The surface covered by the binder is a patch of strands and adjoining loops, with exposed hydrophobic side chains among charged ones, on a FAS1-like dehydratase domain-containing protein from Nocardiaceae. The binder is a nanobody (VHH), numbered sequentially along its chain rather than by an antibody scheme. All structures here are computed, as is every judgement of whether a substitution strengthens or weakens binding; none is measured.

Target sequence: MSDPVAVTVGAEAVSISAIRRFVEAHEMTDPRYSDPVNPIAPWAMLSSFSMPAYWTPGDATLPDDVLPPLPWDACGIPAAQSMTNRMEFDYFEPLRPGDVVTTEYRVTGVTPKRTSVGDGSFVDFELTFLRQDGVVVAIERCSVYRYFPFEDPR

Starting nanobody sequence: QVQLVESGGGLVQAGGSLRLSCAASGNINDLNTMGWYRQTPGSQRELVATILRRKYGPAGNTNYVDSVKGRFTISGDNAKNTVYLQMSSLKPEDTAVYYCNLVDYDRYEATSEEYWGQGTQVTVSS

Predicted complex (target, then binder):
């Protein structure tokens, strides 16, 4: 297993109020979601709590046509566009209020491929989501097509 | 069934060192987190250190509570299913029962199981 190509930390600790709003909005009935002191977060909220800060006061202003780097841009495969091809999750341990999520991004495969939309590569990733105590919350496996579009795609 | 056996505790003078060992037996999966927690009478167990273990690969991510950073080192020996806590520059405040913990991840069932050892006493005299 290789070293991660990127490591991110969620911008904020898991918020109890965010859990409560999500549980209410989706009418989720498992009593562990509604524990008055220490609820668990529904797994669907993992992406929200793992999201790193997008911008901080004092950050450099990027040119209008330059997007901020995304974690998988560190894979070293140049591309103008990306398209998620496949996504699978294994969830092991819940997140609770106060937890901080660290995400490790690993490349597990690269397959060069020309498709109808462009010339690029399928890049396979494994994401490991960790709590601050080193316990694995979840593992995501995904494949992302990173490519340069054709002007007249077929 | 997984069992955890701690060893290496004892009495040591302040400034001294101890090495704790935790041997895991039973059917353990390829991916697990092992670590050490400690407890004093009247308090809850607190995290000391953890290590993410992989059967095939280098030693994984390590974590430490701030009060032990730079003094304690967690390491593992995958061939023996054993983790170690090397404790240096010990202080009377480190006096506690130290418990080994294992969280074993089952990727096929997408589940986990948690196991605890019986604990080993560490006493640091001033």
């Amino acid at each position: 297993m290789s070293d991660p190509v990127a490591v991110t930390v969620g911008a904020e600790a898991v918020s109890i109020s965010a859990i409560r709003r999500f549980v209410e909005a989706h009418e989720m009935t498992d009593p562990r979601y509604s524990d008055p002191v220490n609820p668990i977060a529904p797994w669907a909220m993992l992406s929200s709590f793992s999201m790193p800060a997008y911008w901080t006061p004092g950050d450099a202003t990027l040119p209008d046509d330059v997007l901020p780097p995304l974690p998988w841009d560190a894979c070293g495969i140049p591309a103008a566009q990306s398209m998620t091809n496949r996504m699978e999750f294994d969830y092991f341990e819940p997140l609770r209020p106060g937890d901080v999520v660290t995400t490790e991004y690993r490349v597990t495969g690269v397959t060069p491929k020309r498709t109808s939309v462009g010339d690029g590569s399928f890049v396979d990733f494994e994401l490991t989501f960790l709590r601050q105590d080193g316990v694995v919350v979840a593992i995501e496996r995904c494949s992302v097509y990173r490519y340069f579009p054709f002007e007249d795609p077929r | 069934q997984v069992q955890l056996v701690e060893s290496g505790g004892g009495l040591v003078q302040a400034g001294g060192s101890l090495r704790l060992s935790c041997a895991a037996s039973g059917n353990i999966n390829d991916l697990n987190t092992m670590g050490w927690y400690r407890q004093t009478p009247g308090s809850q167990r607190e995290l000391v250190a953890t290590i993410l273990r992989r059967k095939y690969g280098p030693a994984g991510n390590t974590n430490y509570v701030d009060s032990v950073k730079g003094r304690f080192t967690i390491s593992g020996d995958n061939a023996k299913n054993t983790v170690y806590l090397q404790m240096s520059s010990l202080k009377p405040e480190d006096t506690a029962v130290y418990y080994c913990n294992l969280v074993d991840y089952d990727r096929y069932e997408a589940t986990s199981e948690e196991y605890w050892g019986q604990g080993t006493q560490v006493t640091v005299s001033s």

In the starting model, the nanobody's CDR3 lies against target D90, F92, E93, V135, V136 and I139 and forms a salt bridge with E126. CDR1, CDR2 and framework residue L47 meet the target loop containing D133 and G134, and CDR2 also reaches M1. Each candidate is built from, and compared with, the parent sequence, meaning the best design up to that point.

Checked in silico, Y105V looks like a downgrade in binding. In the parent, this CDR3 tyrosine rests against target F92, V135 and V136 and hydrogen-bonds to the V136 backbone. The candidate cannot be placed on the target with confidence. Valine is hydrophobic but short and has no polar group, so it probably replaces neither the ring's surface nor the hydrogen bond.

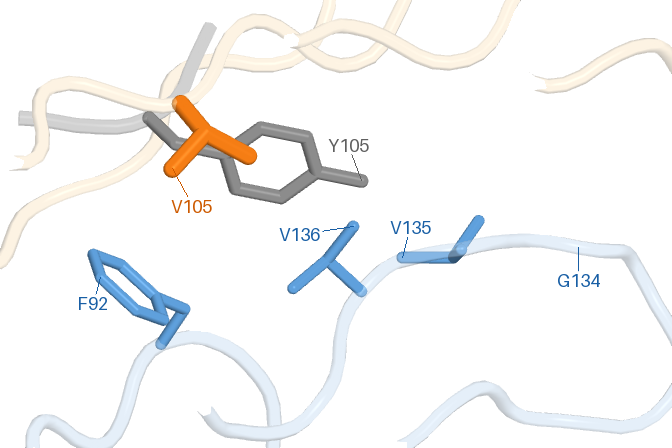
Y105V is shown near target F92, G134, V135 and V136, with the old side chain gray, the new one orange and target residues blue. Here and below, any dashes link polar atoms that lie close in one sampled model; the discussion ignores those that don't recur across predictions.

L52A with Y56V, both in CDR2, makes predicted binding weaker. Binder L52 sits against target V136, whereas Y56 only grazes M1. No reliable complex emerges. Shortening the leucine plausibly removes hydrophobic contact, although the two substitutions are not separated.

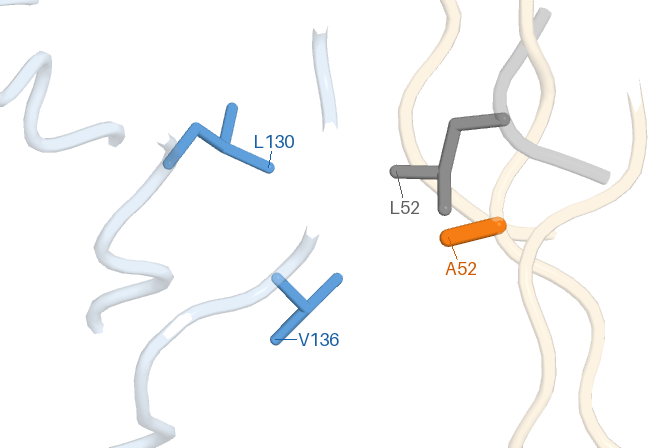
L52A is shown with target L130 and V136.

For A110P with T111S, in CDR3, the prediction is tighter binding than the parent sequence. Proline lies against target D90 as alanine did, and serine brushes Y91 and F92 as threonine did. Elsewhere, binder P58 gains contact with target M1. The nearly unchanged local contacts do not explain the gain, though proline may stiffen the loop in a useful shape. Both substitutions are carried forward.

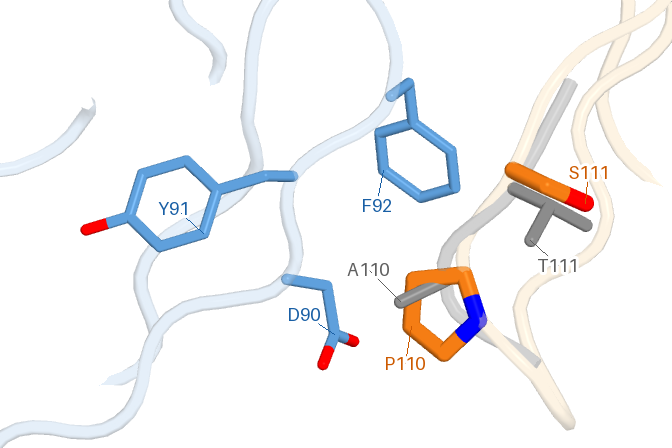
A110P and T111S are shown with target D90, Y91 and F92.

Evaluated computationally, Y56D looks like an upgrade. The CDR2 tyrosine has no consistent target contact in this parent, while the aspartate's backbone hydrogen-bonds to the backbone of target M1. Binder R54 gains a hydrogen bond to target T128, and binder V103 loses its packing against V135. Because the new bond at position 56 involves only main-chain atoms, the benefit may come from how CDR2 settles more than from the charge itself. D56 joins the parent sequence.

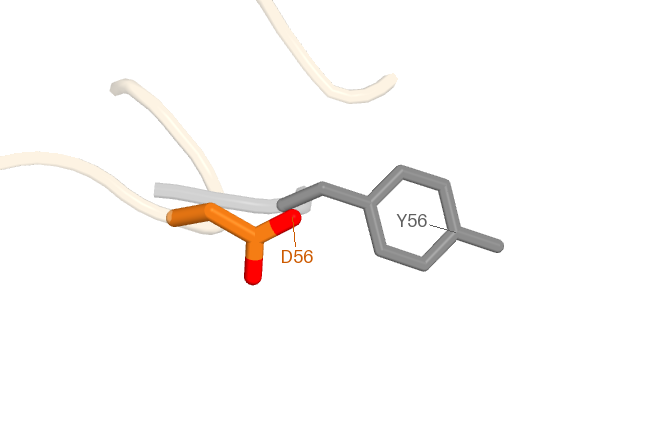
Y56D is shown with no target residue close enough to be drawn.

S111A with S112T makes modelled binding much weaker. In CDR3, S111 only skims target Y91 and F92, but S112 nestles against E93 and hydrogen-bonds to it and to the F92 backbone. The candidate has no dependable binding pose. Threonine keeps a hydroxyl, yet its extra methyl may crowd this polar site; losing the hydroxyl at 111 could also contribute.

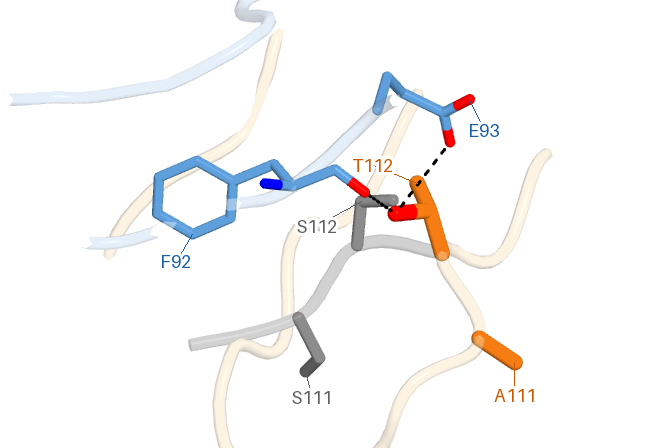
S111A and S112T are shown with target F92 and E93.

With P110A, the binder is predicted to be far looser than the parent sequence. The CDR3 proline lies against target D90, and restoring alanine leaves the complex unresolved. This single substitution shows that proline matters in the present parent, perhaps by restricting the loop backbone. Alanine made the same contact in the starting design, so the need for proline may depend on the other substitutions now present.

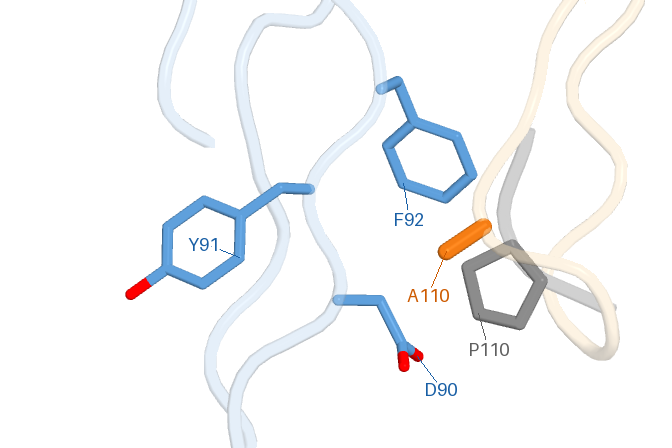
P110A is shown with target D90, Y91 and F92.

Tested in silico, Y105I with R107N looks like a large downgrade. Alongside Y105 in CDR3, binder R107 lies across target F92 and I139 and forms a salt bridge with E126, despite the nearby positive charge of R141. No convincing placement is found. Isoleucine lacks the tyrosine's ring and hydroxyl, and asparagine lacks the arginine's reach and charge, so either loss could be responsible.

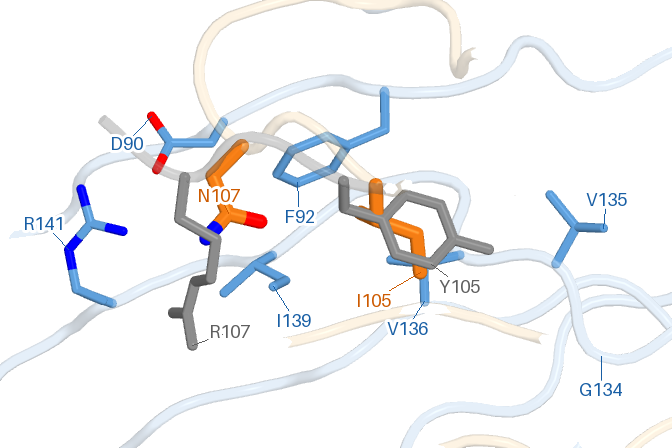
Y105I and R107N are laid onto the parent's pose near target F92, V135, V136, I139 and R141.

Y105F with R107M makes computed binding much weaker. These gentler CDR3 substitutions keep a ring and a long side chain where the parent meets target F92, V136 and I139, yet the pose is again uncertain. Phenylalanine has no hydroxyl to offer the V136 backbone, and methionine cannot form the salt bridge with E126. Hydrophobic bulk alone appears insufficient at one or both positions.

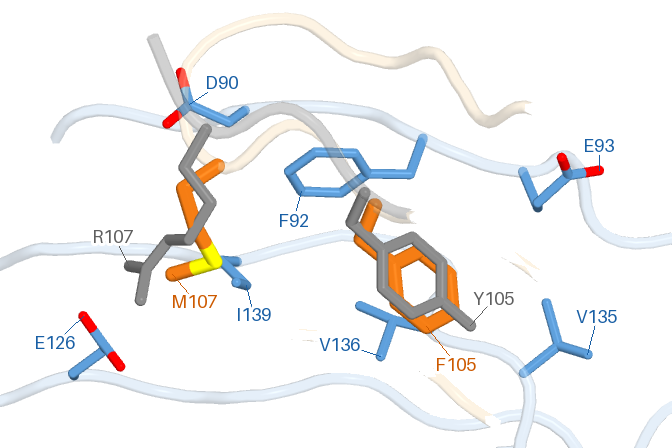
Y105F and R107M are laid onto the parent's pose near target F92, E126, V135, V136 and I139.

The prediction for Y105W with S112D is a far looser binder than the parent sequence. The model settles on no trustworthy complex. Tryptophan may fit poorly where binder Y105 meets target F92, V135 and V136. Aspartate would put a negative charge beside target E93, to which S112 hydrogen-bonds. Both explanations are plausible, and the pair does not distinguish them.

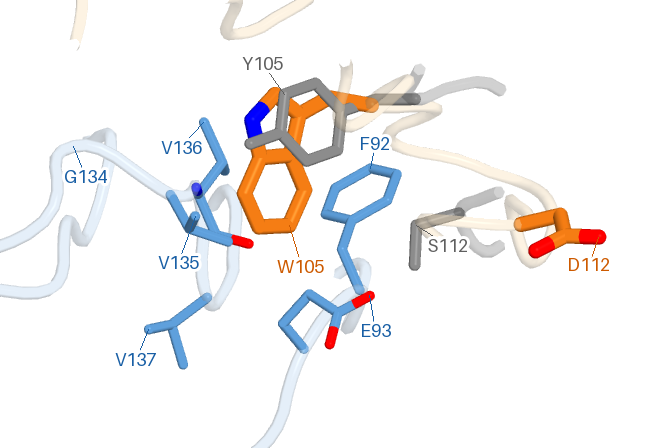
Y105W and S112D are laid onto the parent's pose near target F92, E93, V135 and V136.

Assessed computationally, L31S in CDR1 looks like a major downgrade. The leucine makes only glancing contact with target V136 and I139, but the serine candidate cannot be positioned reliably. So little contact does not explain so large an effect. L31 may support the neighbouring binder loops or shield the edge of the hydrophobic patch.

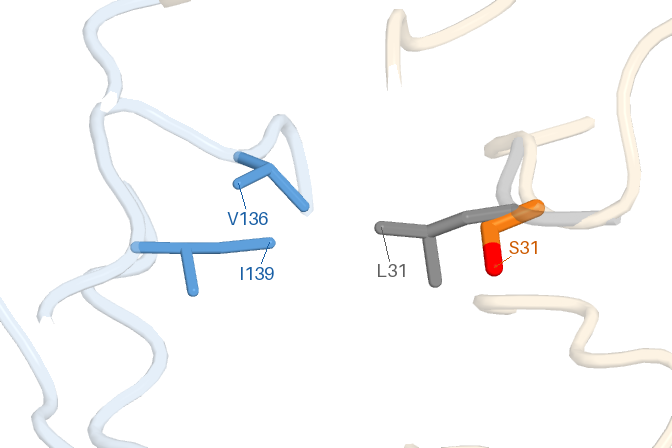
L31S is laid onto the parent's pose near target V136 and I139.

D56E with R107E makes expected binding much weaker. The CDR2 substitution lengthens the residue whose backbone bonds to target M1, and the CDR3 substitution reverses the charge facing target E126. No confident complex results. Glutamate at 107 might suit target R141, but it would give up the salt bridge and could repel E126. That is a likely cause, although D56E is not tested alone.

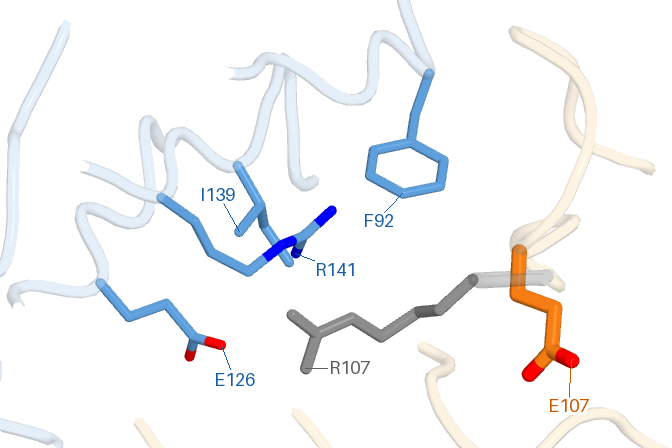
R107E is shown with target F92, E126, I139 and R141.

With Y105H, modelled binding is far looser than that of the parent sequence. Histidine is aromatic and can form hydrogen bonds, yet the candidate finds no secure pose. Its smaller, more polar ring probably cannot both cover target F92 and V135 and reach the V136 backbone. Together with Y105V, this single substitution points to a specific need for tyrosine at this CDR3 position.

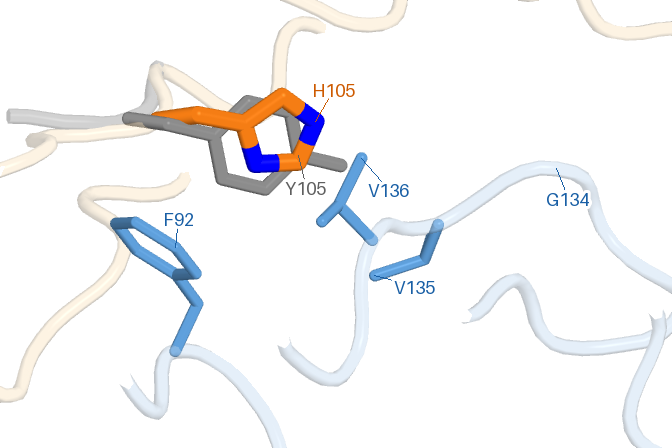
Y105H is laid onto the parent's pose near target F92, G134, V135 and V136.

Checked in silico, G57E with V103R looks like an upgrade. In CDR3, V103 is only marginally in touch with target E93 and V135, whereas arginine packs against both and forms a salt bridge with E93. Its long aliphatic stem and charged tip suit this junction of hydrophobic and acidic surface. In CDR2, E57 turns a faint contact with target M1 into packing, though it sits near the like-charged D3.

Elsewhere, binder L52 gains contact with target L130, and binder R54 with target R106. Binder S112 loses its packing against E93 and its bond to the F92 backbone. The new salt bridge is an appealing explanation, but neither substitution is isolated. Both pass into the parent sequence.

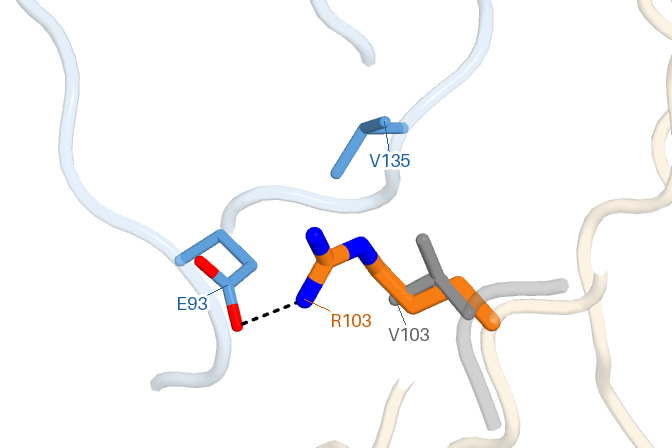
V103R is shown with target E93 and V135.

L31A with D106M makes predicted binding much weaker. Both parent residues are at the margin of the interface, L31 of CDR1 beside target V136 and I139, and D106 of CDR3 beside F92. The candidate's placement is uncertain, and these light contacts do not account for that. The result agrees with L31S in suggesting a need for leucine's bulk, though D106 may also help shape its loop.

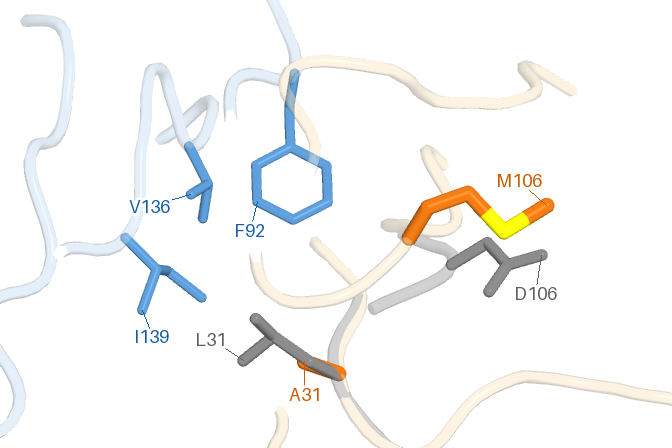
L31A and D106M are laid onto the parent's pose near target F92, V136 and I139.

For L52V with R54F, in CDR2, the computed outcome is a far looser binder than the parent sequence. Binder L52 packs against target L130 and V136, while the shorter valine only brushes them and G134. Binder R54 forms salt bridges with target E104 and E126, hydrogen-bonds to T128 and lies against the like-charged R106. Phenylalanine gives all of this up and rests on M1 instead.

The interface also shifts: binder N61 bonds to target E104, N63 to the Q132 backbone, and R107 regains contact with F92, while binder T50 and N63 lose their packing against D133. The gains apparently do not offset the thinner hydrophobic contact and lost polar network.

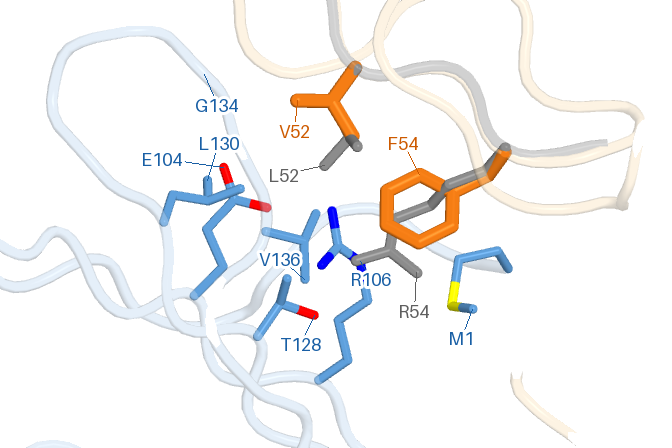
L52V and R54F are shown with target M1, E104, R106, T128, L130 and V136.

Evaluated in silico, T50S with Y105E looks like a large downgrade. In CDR2, T50 lies against target D133 and hydrogen-bonds to its backbone; serine keeps the hydroxyl but drops the methyl. In CDR3, glutamate would bring a charge to the hydrophobic surface of target F92 and V136. No credible pose is obtained. Other results at 105 make Y105E a likely contributor, leaving the effect of T50S unknown.

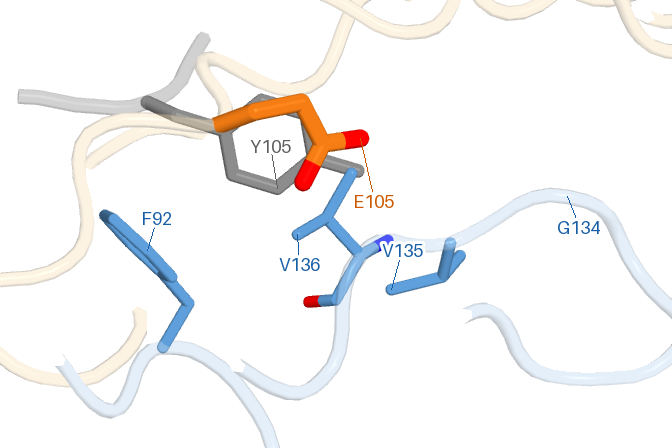
Y105E is laid onto the parent's pose near target F92, G134, V135 and V136.

R54Y with R103I makes modelled binding much weaker. Neither new side chain is charged, so CDR2 would lose its salt bridges with target E104 and E126, and CDR3 its salt bridge with E93. The complex cannot be modelled with confidence. Earlier parents tolerated the similar valine at 103, which casts more suspicion on R54Y without isolating it.

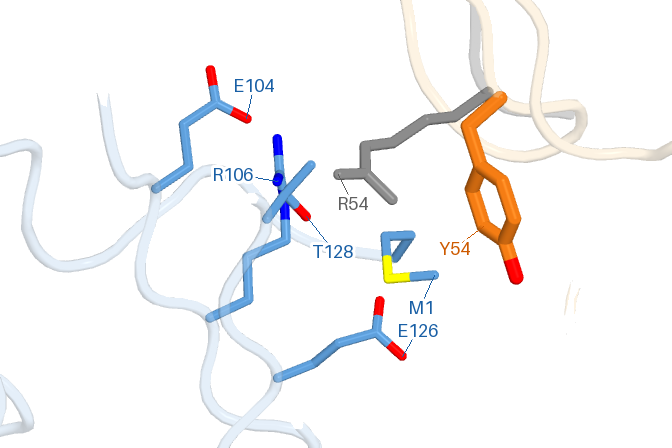
R54Y is laid onto the parent's pose near target M1, E104, R106, E126 and T128.

The best design overall carries Y56D, G57E, V103R, A110P and T111S. It is predicted to bind far better than the starting nanobody, and its interface is modelled with confidence.

Final nanobody sequence: QVQLVESGGGLVQAGGSLRLSCAASGNINDLNTMGWYRQTPGSQRELVATILRRKDEPAGNTNYVDSVKGRFTISGDNAKNTVYLQMSSLKPEDTAVYYCNLRDYDRYEPSSEEYWGQGTQVTVSS

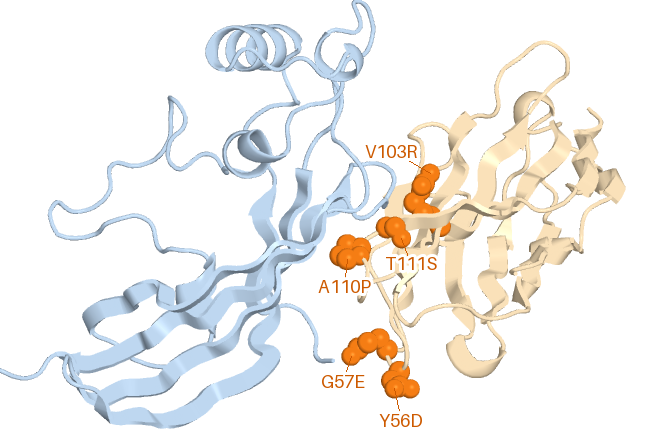
The whole final complex is shown with the target pale blue, the binder pale orange and the side chains that differ from the start as orange spheres.

On this target, the predictions favor hydrophobic packing bordered by arginines that reach acidic residues. Binder position 105 calls for tyrosine, which covers target F92 and V136 and bonds to the V136 backbone. Leucine at 52 suits L130 and V136. Binder R54 pairs with target E104 and E126, R103 with E93, and R107 with E126, although the evidence for each arginine comes from paired substitutions. Proline is favored at 110, against D90 and F92, and a small hydroxyl side chain at 112, beside E93. Binder T33 and T50 hydrogen-bond to the backbone of the target's D133–G134 loop, with framework L47 and N63 packing alongside.

The predictions argue against replacing Y105, even with another aromatic residue, against shortening L52, and against removing or reversing the arginine charges. They also discourage shrinking L31, despite its slight contact. The more promising places to vary are those where the target is close but loosely engaged, as it was at 56, 57 and 103, provided the core contacts remain intact.